# Fitting an antibody to the acidic helices of a DUF1320 protein

The antibody Fv covers a surface of helices and connecting loops near the N-terminus of a DUF1320 domain-containing protein from an Ignavibacteria bacterium. This surface is rich in acidic side chains and includes a hydrophobic patch. Every structure and binding change described here comes from computation, and none has been confirmed by measurement.

Target: MYSSREDFDKVINNDDLAALTGEQGDESLFAAIESADSIIDGYLSSVCTVLPLVNVPPVIRQLSIDIGLYNLHTRVQFKDIPEWVSKKYDNAIKMLRSISKGELILPGIIPEERLSKIIIGSDEKRTFK

Starting design: VH: EVQLQQSGAELVRPGASVKLSCTASGFTITNHLIHWVKQRPEQGLEWIGRIFYKYGITEYDPSFQGKATITADTSSNTAYLELSSLTSEDTAVYYCTRRKKNQGNAMGYWGQGTSVTVSS VL: DIQMTQSPASLSASVGETVTITCRASGNISNYLAWYQQKQGKSPQLLVYNAKNLADGVPSRFSGSGSGTQYSLKINSLQPEDFGSYYCQHFYWSPGYTFGGGTKLEVK

Folding the sequences together gives this model.
């Protein structure tokens, strides 16, 4: 998993998280995170050969949180999703599209085509979009 | 019918390790959070930790870090609690538990418990 | 980490009496609290979840109440089968869950 319960505790207060998980308890939180991570892996598959990620970059952890929080909100009937949650989701998807197209290059998530330029025993800088 | 069947009583020496088992029937154990709970003689209940094998999650109470190792096996539908470097403080009954549907995180299903005795 | 203080530690009562057991949390647990009954030599059994809701098959003489940091279990008109130990537990992750110290309910 790319994010944790602790990560969510930093973003949303415990009362609101309790309301979103409801009678399904913590199993529903982990299901929402797994769904978020599946979406992320779908976008990363064009640029990364080893999935799921072992060393999770901080930006990927944040995407997991933003998408996971959106997934929790979509499960609650008769409740509008807060605009800030929807905006974080939309921005997360836009960033993932940019990564999948090679328009945004993250440290530790380098497209295979660009990795063919690996500098063996050298100090040469990596290219960033 | 949901059931949790635990392994039999253990009599062990100080410094040894023990591995307790909890076998599920009526559900797939790796698709749920499985908790372990300790009860020392004439004392209360202590939460040890939990495993969600499907998602690769294992979490412990800080006081059981380094003492307890929780694992699961999909082929046998069994969760395990391993206790290392046993002392007299580890003499207890150990339970595995699971939540019941629509009851939040409350522990609706309990194994019968496994007695561990650490003799000096 | 949220600590649970359960009282009393022991209680003697007669069949037909009404008793109340309390739990205080060191922080707000938002009704994420359960009550368990444990009879001698048996596993704990869930009585109440989410502070107030009776588990299936639990007699209506049991009731849970409270909010925030203070919670109670009330047993009206005690029956012989009600003697044993009682535990509260919070499920407000911080990190982990915590049980109360327990209440041993004995026949007078």
């Amino acid at each position: 998993m790319y994010s944790s319960r602790e990560d969510f505790d930093k973003v949303i207060n415990n009362d609101d998280l309790a309301a979103l998980t409801g009678e399904q308890g913590d199993e529903s939180l982990f299901a929402a995170i797994e769904s978020a991570d599946s979406i992320i892996d779908g976008y990363l598959s064009s640029v990364c050969t080893v999935l799921p990620l072992v060393n999770v970059p901080p930006v990927i952890r944040q995407l997991s949180i933003d998408i996971g929080l959106y997934n929790l909100h979509t499960r609650v009937q008769f409740k509008d999703i807060p605009e800030w949650v929807s905006k974080k989701y939309d921005n997360a998807i836009k960033m993932l599209r940019s990564i999948s197209k090679g328009e945004l290059i993250l440290p530790g998530i380098i497209p295979e085509e660009r990795l063919s330029k690996i500098i063996i025993g050298s100090d040469e800088k990596r290219t960033f979009k | 019918e949901v059931q949790l069947q635990q392994s039999g009583a253990e009599l062990v020496r100080p410094g040894a390790s023990v591995k307790l088992s909890c076998t599920a029937s009526g559900f797939t154990i790796t698709n749920h959070l499985i908790h372990w709970v300790k009860q020392r003689p004439e004392q209360g209940l202590e939460w040890i930790g939990r495993i969600f094998y499907k998602y690769g999650i294992t979490e412990y109470d800080p006081s059981f870090q380094g003492k307890a190792t929780i694992t699961a096996d999909t082929s046998s539908n069994t969760a395990y609690l391993e206790l290392s470097s046993l002392t007299s403080e580890d003499t207890a009954v150990y339970y595995c538990t699971r939540r019941k549907k629509n009851q939040g995180n409350a522990m609706g299903y309990w194994g019968q418990g496994t007695s561990v005795t650490v003799s000096s | 980490d949220i600590q649970m203080t359960q009282s009393p530690a022991s209680l003697s009562a007669s069949v037909g009496e009404t008793v109340t057991i309390t739990c205080r949390a060191s922080g707000n647990i938002s009704n994420y609290l359960a009550w368990y009954q444990q009879k001698q030599g048996k596993s704990p059994q869930l009585l109440v979840y989410n502070a107030k809701n009776l588990a299936d098959g639990v007699p209506s003489r049991f009731s849970g109440s409270g909010s925030g940091t203070q919670y109670s279990l009330k047993i009206n008109s005690l029956q012989p089968e009600d003697f044993g130990s009682y535990y509260c537990q919070h499920f407000y992750w911080s990190p982990g869950y915590t049980f109360g110290g327990g209440t041993k309910l004995e026949v007078k």

Residues are numbered sequentially along each chain. Antibody residues are labelled heavy or light, and the starting design is the first running best.

## The hydrophobic patch and its surroundings

The first design combines heavy Phe52 to Lys, heavy Asn102 to His and light Ser30 to Arg. The combination is predicted to reduce affinity sharply, and no reliable complex emerges. Heavy Phe52 lies against target Glu27 and Phe30, where lysine may be a poor substitute for a ring, though any of the edits could be responsible.

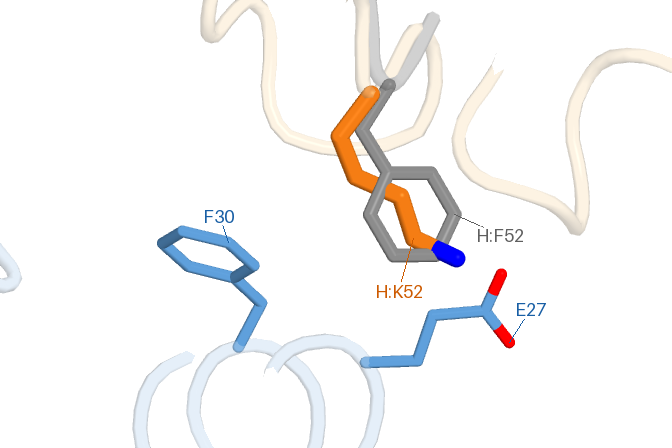
Heavy Phe52 to Lys, laid onto the earlier pose near target Glu27 and Phe30, with the old side chain gray, the new one orange and target residues blue. These views use one predicted model apiece and draw its polar contacts as dashes; only those that persist from model to model count as bonds in the text.

For heavy Ile57 to Val, heavy Asn105 to Asp and light Tyr32 to Ile, the model gives improved binding, and this design becomes the running best. Heavy Val57 still meets target Met1 and Phe30. Light Ile32 stays against target Ala18 but loses tyrosine's hydrogen bond to its backbone. Heavy Asp105 keeps a hydrogen bond to the backbone of target Asp26, yet brings like charges together. Heavy His32 gains packing on target Glu27, but overall the contacts do not explain the gain.

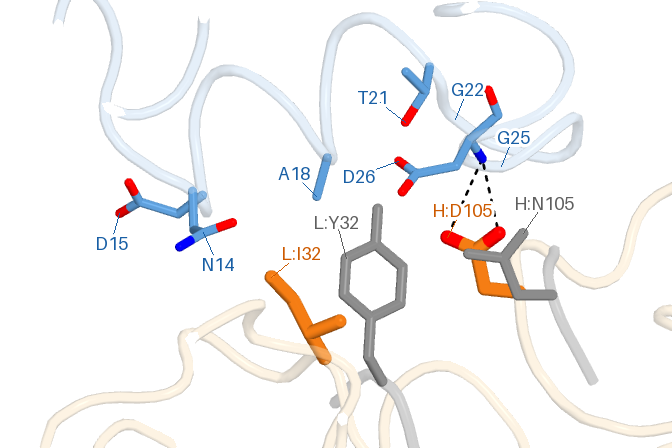
Heavy Asn105 to Asp and light Tyr32 to Ile, with target Ala18, Gly25 and Asp26.

On the next prediction, heavy Phe52 to Met, heavy Asn102 to Gly and light Pro95 to Lys would make binding much weaker. The complex cannot be placed with confidence. Methionine is hydrophobic but lacks the flat ring that rests on target Phe30, which may matter. Heavy Asn102 also loses the side chain that reaches target Glu23 and Gln24.

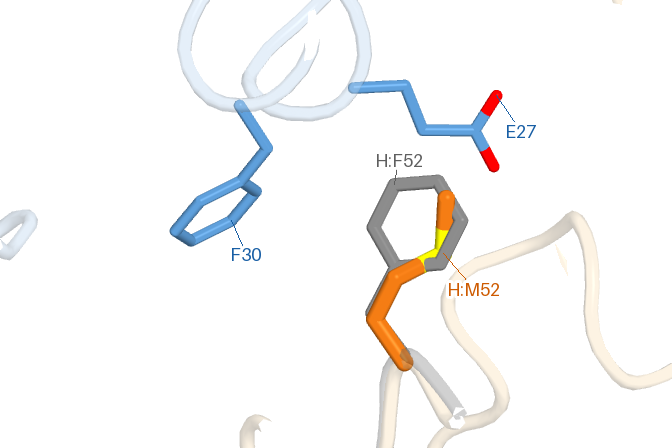
Heavy Phe52 to Met, laid onto the earlier pose beside target Glu27 and Phe30.

Heavy Tyr55 to Gln, heavy Val57 to Trp and heavy Gly104 to Lys form a variant with much lower predicted affinity. Its binding mode is uncertain. Heavy Tyr55 spans target Met1, Phe30, Ala31 and Glu34, so glutamine may cover too little while the neighbouring tryptophan crowds the patch.

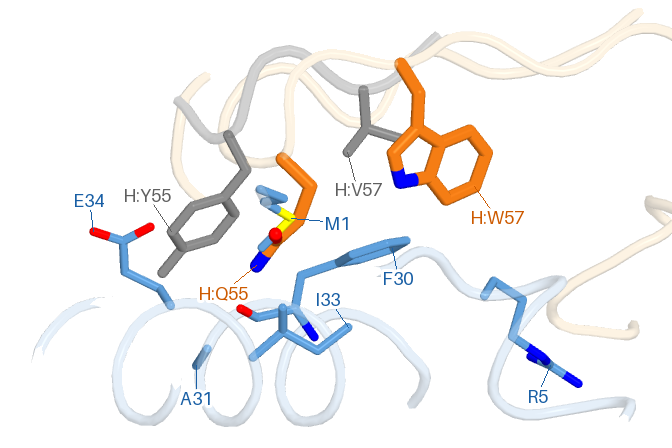
Heavy Tyr55 to Gln and Val57 to Trp, laid onto the earlier pose near target Met1, Phe30, Ala31 and Glu34.

With heavy Leu33 to Met, heavy Gly104 to Ser and light Ser30 to Thr, modelled binding is severely impaired. No dependable structure shows why. In the running best, heavy Leu33 nestles against target Asp26, Glu27 and Phe30, and heavy Gly104 bonds backbone to backbone with target Glu23. Such close fits may be sensitive even to modest edits.

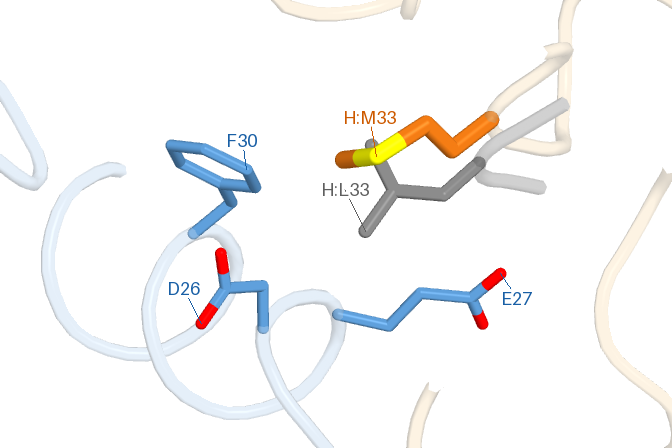
Heavy Leu33 to Met, with target Asp26, Glu27 and Phe30.

Heavy Tyr55 to Trp, heavy Asn102 to Ile and light Tyr92 to Gly are expected to weaken binding greatly. The pose is again unresolved. A larger ring may fit the patch poorly, while glycine removes the light Tyr92 ring that leans on target Asn14.

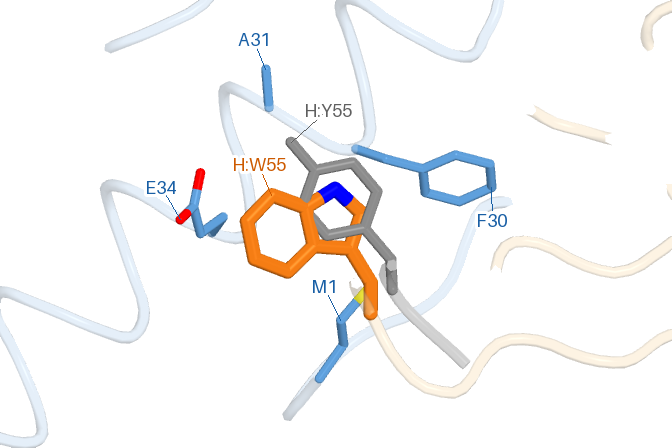
Heavy Tyr55 to Trp, with target Met1, Phe30, Ala31 and Glu34.

## The CDR-H3 tip and the rim of the site

The variant with heavy Asn102 to Gly, heavy Gln103 to Thr and light Ser30 to Gly is predicted to enhance affinity, and it becomes the running best. Heavy Gly102 gives up the hydrogen bond to target Gln24 and, like heavy Thr103, only grazes target Glu23. Light Gly30 bonds to target Asp15 through its backbone. Smaller residues may let the loops settle more comfortably. Heavy Gly102 also appears in an earlier losing design, which shifts suspicion to its partners there.

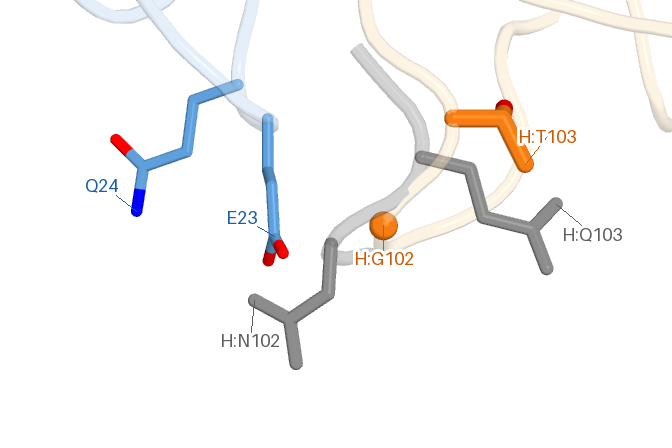
Heavy Asn102 to Gly and Gln103 to Thr, with target Glu23 and Gln24.

The computed result for heavy Thr58 to Ile, light Ile32 to His and light Pro95 to Lys is impaired binding. Heavy position 58 has no lasting target contact before or after, and light Lys95 merely brushes target Glu6. Light His32 still meets target Ala18, so the contacts offer no clear cause.

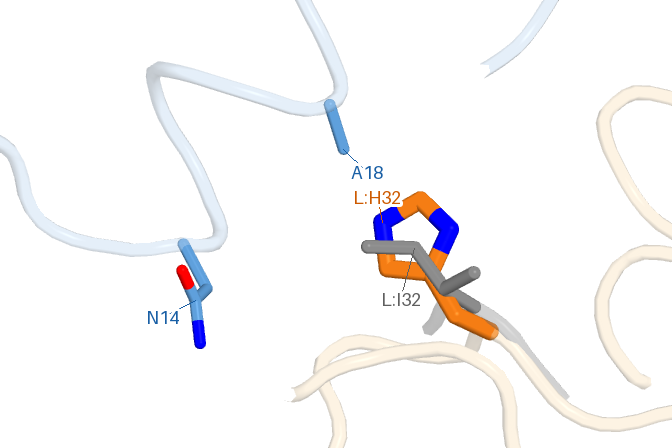
Light Ile32 to His, with target Asn14 and Ala18.

By prediction, heavy Val57 to Trp, heavy Gly104 to Asn and light Ile32 to Ser would leave binding far weaker. No trustworthy pose is found. Tryptophan again may be too bulky beside target Met1 and Phe30, and serine offers target Ala18 little nonpolar surface.

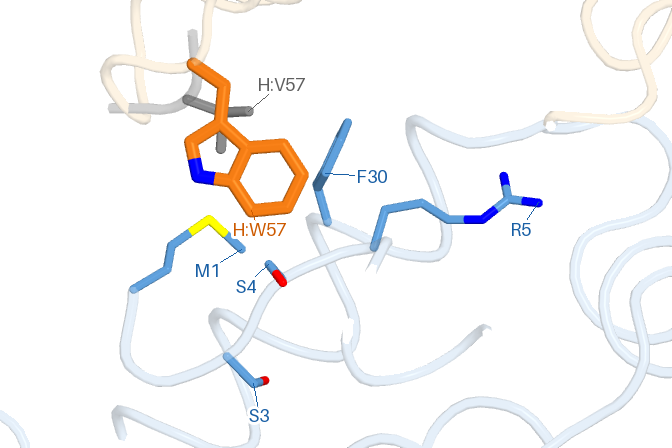
Heavy Val57 to Trp, with target Met1, Arg5 and Phe30.

Heavy Asn31 to Arg with light Ser94 to Asn is an affinity-reducing pair in the model. Heavy Arg31 loses asparagine's faint contact with target Glu27, and light Asn94 remains at the fringe of target Glu6 and Asp9. Heavy Arg50 also stops packing against target Asp26. The added positive charge finds no steady partner, even on this acidic surface.

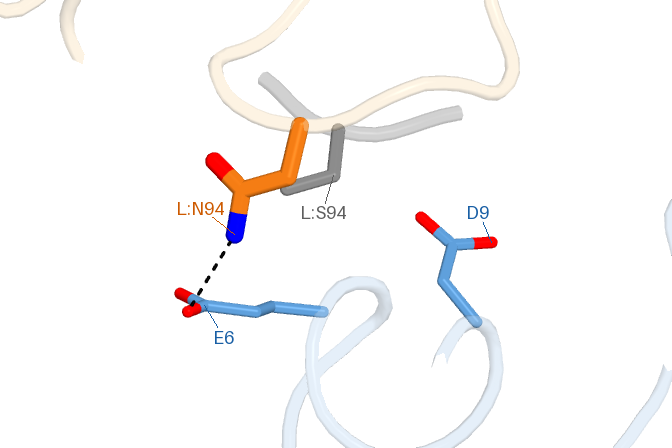
Light Ser94 to Asn, with target Glu6 and Asp9.

## The heavy loops and the light-chain backbone

For heavy Tyr53 to His and heavy Lys100 to Gly, the model reports greatly improved binding, making this design the running best. Neither position holds a steady target contact before or after. Elsewhere, the backbones of light Asn31 and Phe91 gain hydrogen bonds to target Asp15 and Arg5, respectively, and light Trp93 gains packing on target Glu6. Heavy Arg99 loses its bonds to the backbone of target Glu23 and Gln24. The edits probably act indirectly, perhaps by letting the light chain sit closer.

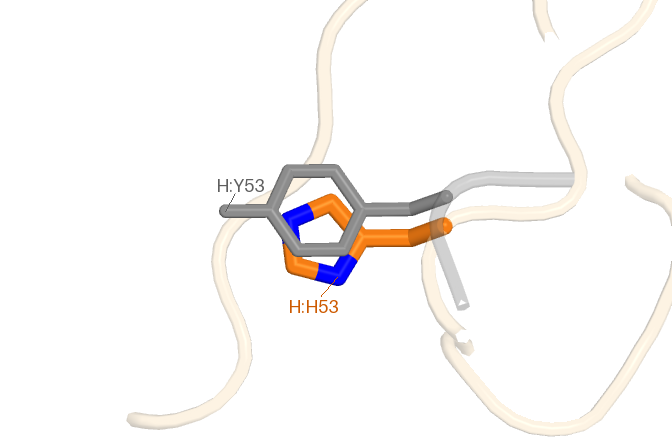
Heavy Tyr53 to His, with no target residue near enough to be drawn.

Light Gly30 to Arg and light Ile32 to Tyr would, as computed, make binding much weaker. Light Arg30 forms a salt bridge with target Asp15, which glycine now only skims, and the restored tyrosine keeps contact with target Ala18. However, light Ile29, Asn31 and Phe91 lose their backbone hydrogen bonds to target Asn14, Asp15 and Arg5. The larger side chains may prop the light chain away, costing more than the salt bridge returns.

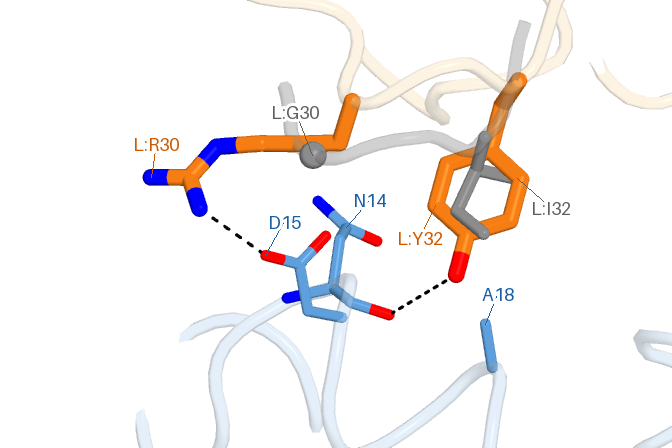
Light Gly30 to Arg and Ile32 to Tyr, with target Asn14, Asp15 and Ala18.

## The central loop and its flanking helices

Together, heavy Tyr55 to Trp, heavy Gly104 to Arg and heavy Asp105 to Glu reduce predicted affinity steeply. Heavy Arg104 adds hydrogen bonds to target Thr21 and the backbone of target Ala18 and Gly22. Heavy Trp55 loses contact with target Ala31, while heavy Glu105 keeps a negative charge near target Asp26. Light Asn31, Phe91 and Tyr97 lose bonds to target Asp15 or Arg5, again suggesting that local gains come at the light chain's expense.

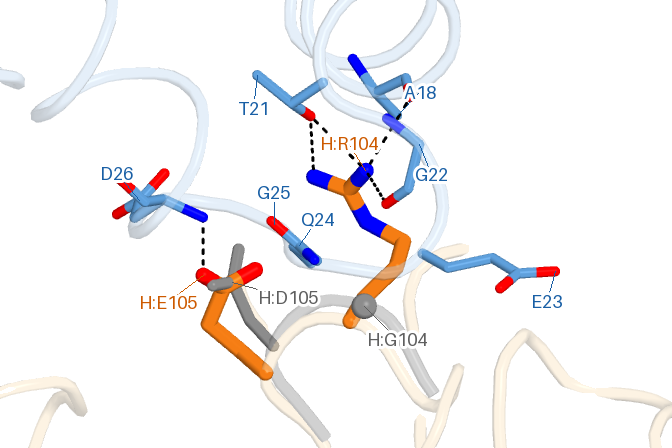
Heavy Gly104 to Arg and Asp105 to Glu, with target Ala18, Thr21, Gly22, Glu23 and Asp26.

The model's verdict on heavy His32 to Tyr and heavy Tyr55 to Val is badly impaired binding. It gives no convincing arrangement for the complex. Tyrosine may disturb histidine's hydrogen bond to target Glu27, and valine is probably too short to span the patch.

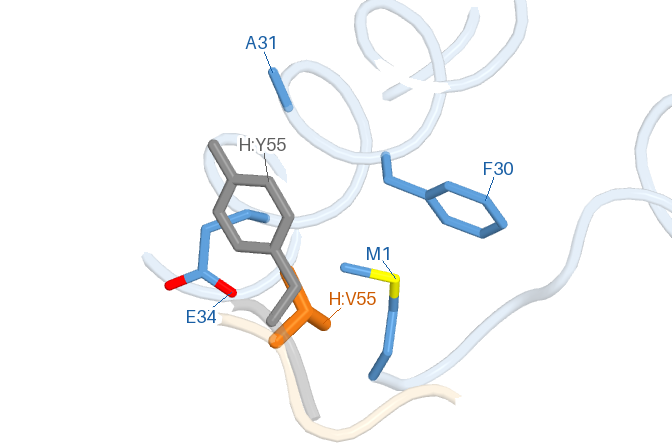
Heavy Tyr55 to Val, laid onto the earlier pose near target Met1, Phe30, Ala31 and Glu34.

Heavy Gly104 to Thr, heavy Asp105 to Tyr and light Tyr97 to Arg are predicted to make binding far weaker. The docking remains unsettled. The heavy edits add bulk against the target's loop. Light Tyr97 hydrogen-bonds to both target Arg5 and Asp26, and an arginine there could repel the former.

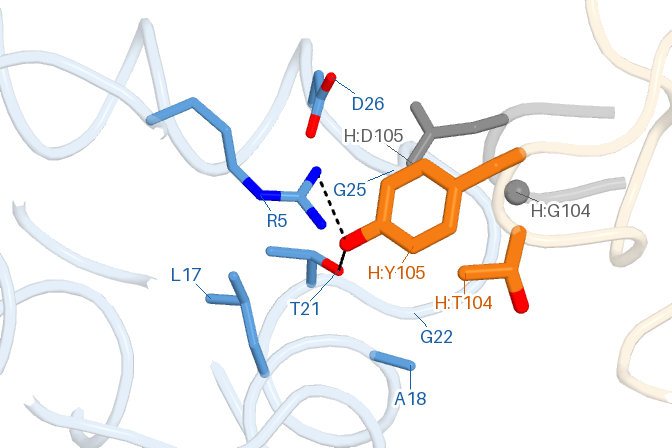
Heavy Gly104 to Thr and Asp105 to Tyr, with target Gly22, Gly25 and Asp26.

The variant carrying heavy Gly104 to Phe and light Ile29 to Ala has reduced affinity in the model. Both positions keep their backbone hydrogen bonds, to target Glu23 and Asn14, respectively, and the new ring rests on target Gly22 and Glu23. Light Tyr97 loses its bond to target Arg5, which may contribute to the decline.

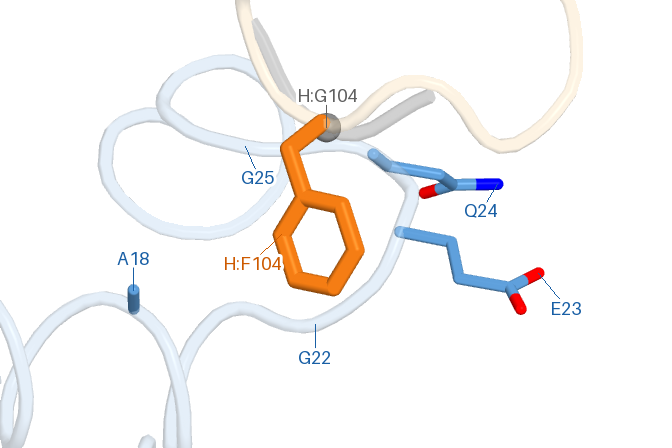
Heavy Gly104 to Phe, with target Gly22 and Glu23.

## The whole interface

The overall best design carries heavy Tyr53 to His, Ile57 to Val, Lys100 to Gly, Asn102 to Gly, Gln103 to Thr and Asn105 to Asp, plus light Ser30 to Gly and Tyr32 to Ile. It is predicted to bind far better than the start, with a confidently modelled interface.

Final design: VH: EVQLQQSGAELVRPGASVKLSCTASGFTITNHLIHWVKQRPEQGLEWIGRIFHKYGVTEYDPSFQGKATITADTSSNTAYLELSSLTSEDTAVYYCTRRGKGTGDAMGYWGQGTSVTVSS VL: DIQMTQSPASLSASVGETVTITCRASGNIGNILAWYQQKQGKSPQLLVYNAKNLADGVPSRFSGSGSGTQYSLKINSLQPEDFGSYYCQHFYWSPGYTFGGGTKLEVK

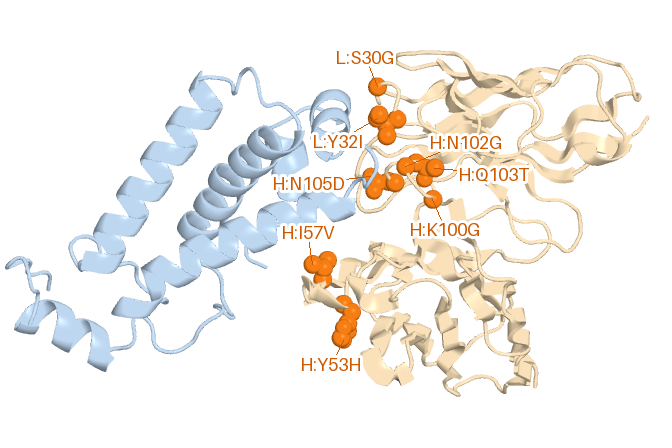
The final complex, with the target pale blue, the binder pale orange and side chains that differ from the start as orange spheres.

Because edits always come in groups, preferences at single positions remain inferences. Around target Phe30, the predictions favor aromatic heavy Phe52 and Tyr55 alongside aliphatic heavy Leu33 and Val57. Target Asp26 and Glu27 pair with positively charged heavy Arg50 and Arg99, supported by hydrogen bonds from heavy His32 and light Tyr97. Light Ile32 offers target Ala18 a nonpolar partner, and light Trp93 covers target Arg5 and Glu6.

The predictions also favor glycine at heavy 100, 102 and 104 and light 30, together with light-chain backbone bonds to target Arg5, Asn14 and Asp15. They argue against replacing the rings on the hydrophobic patch, enlarging heavy 104, or adding arginine simply because the target is acidic.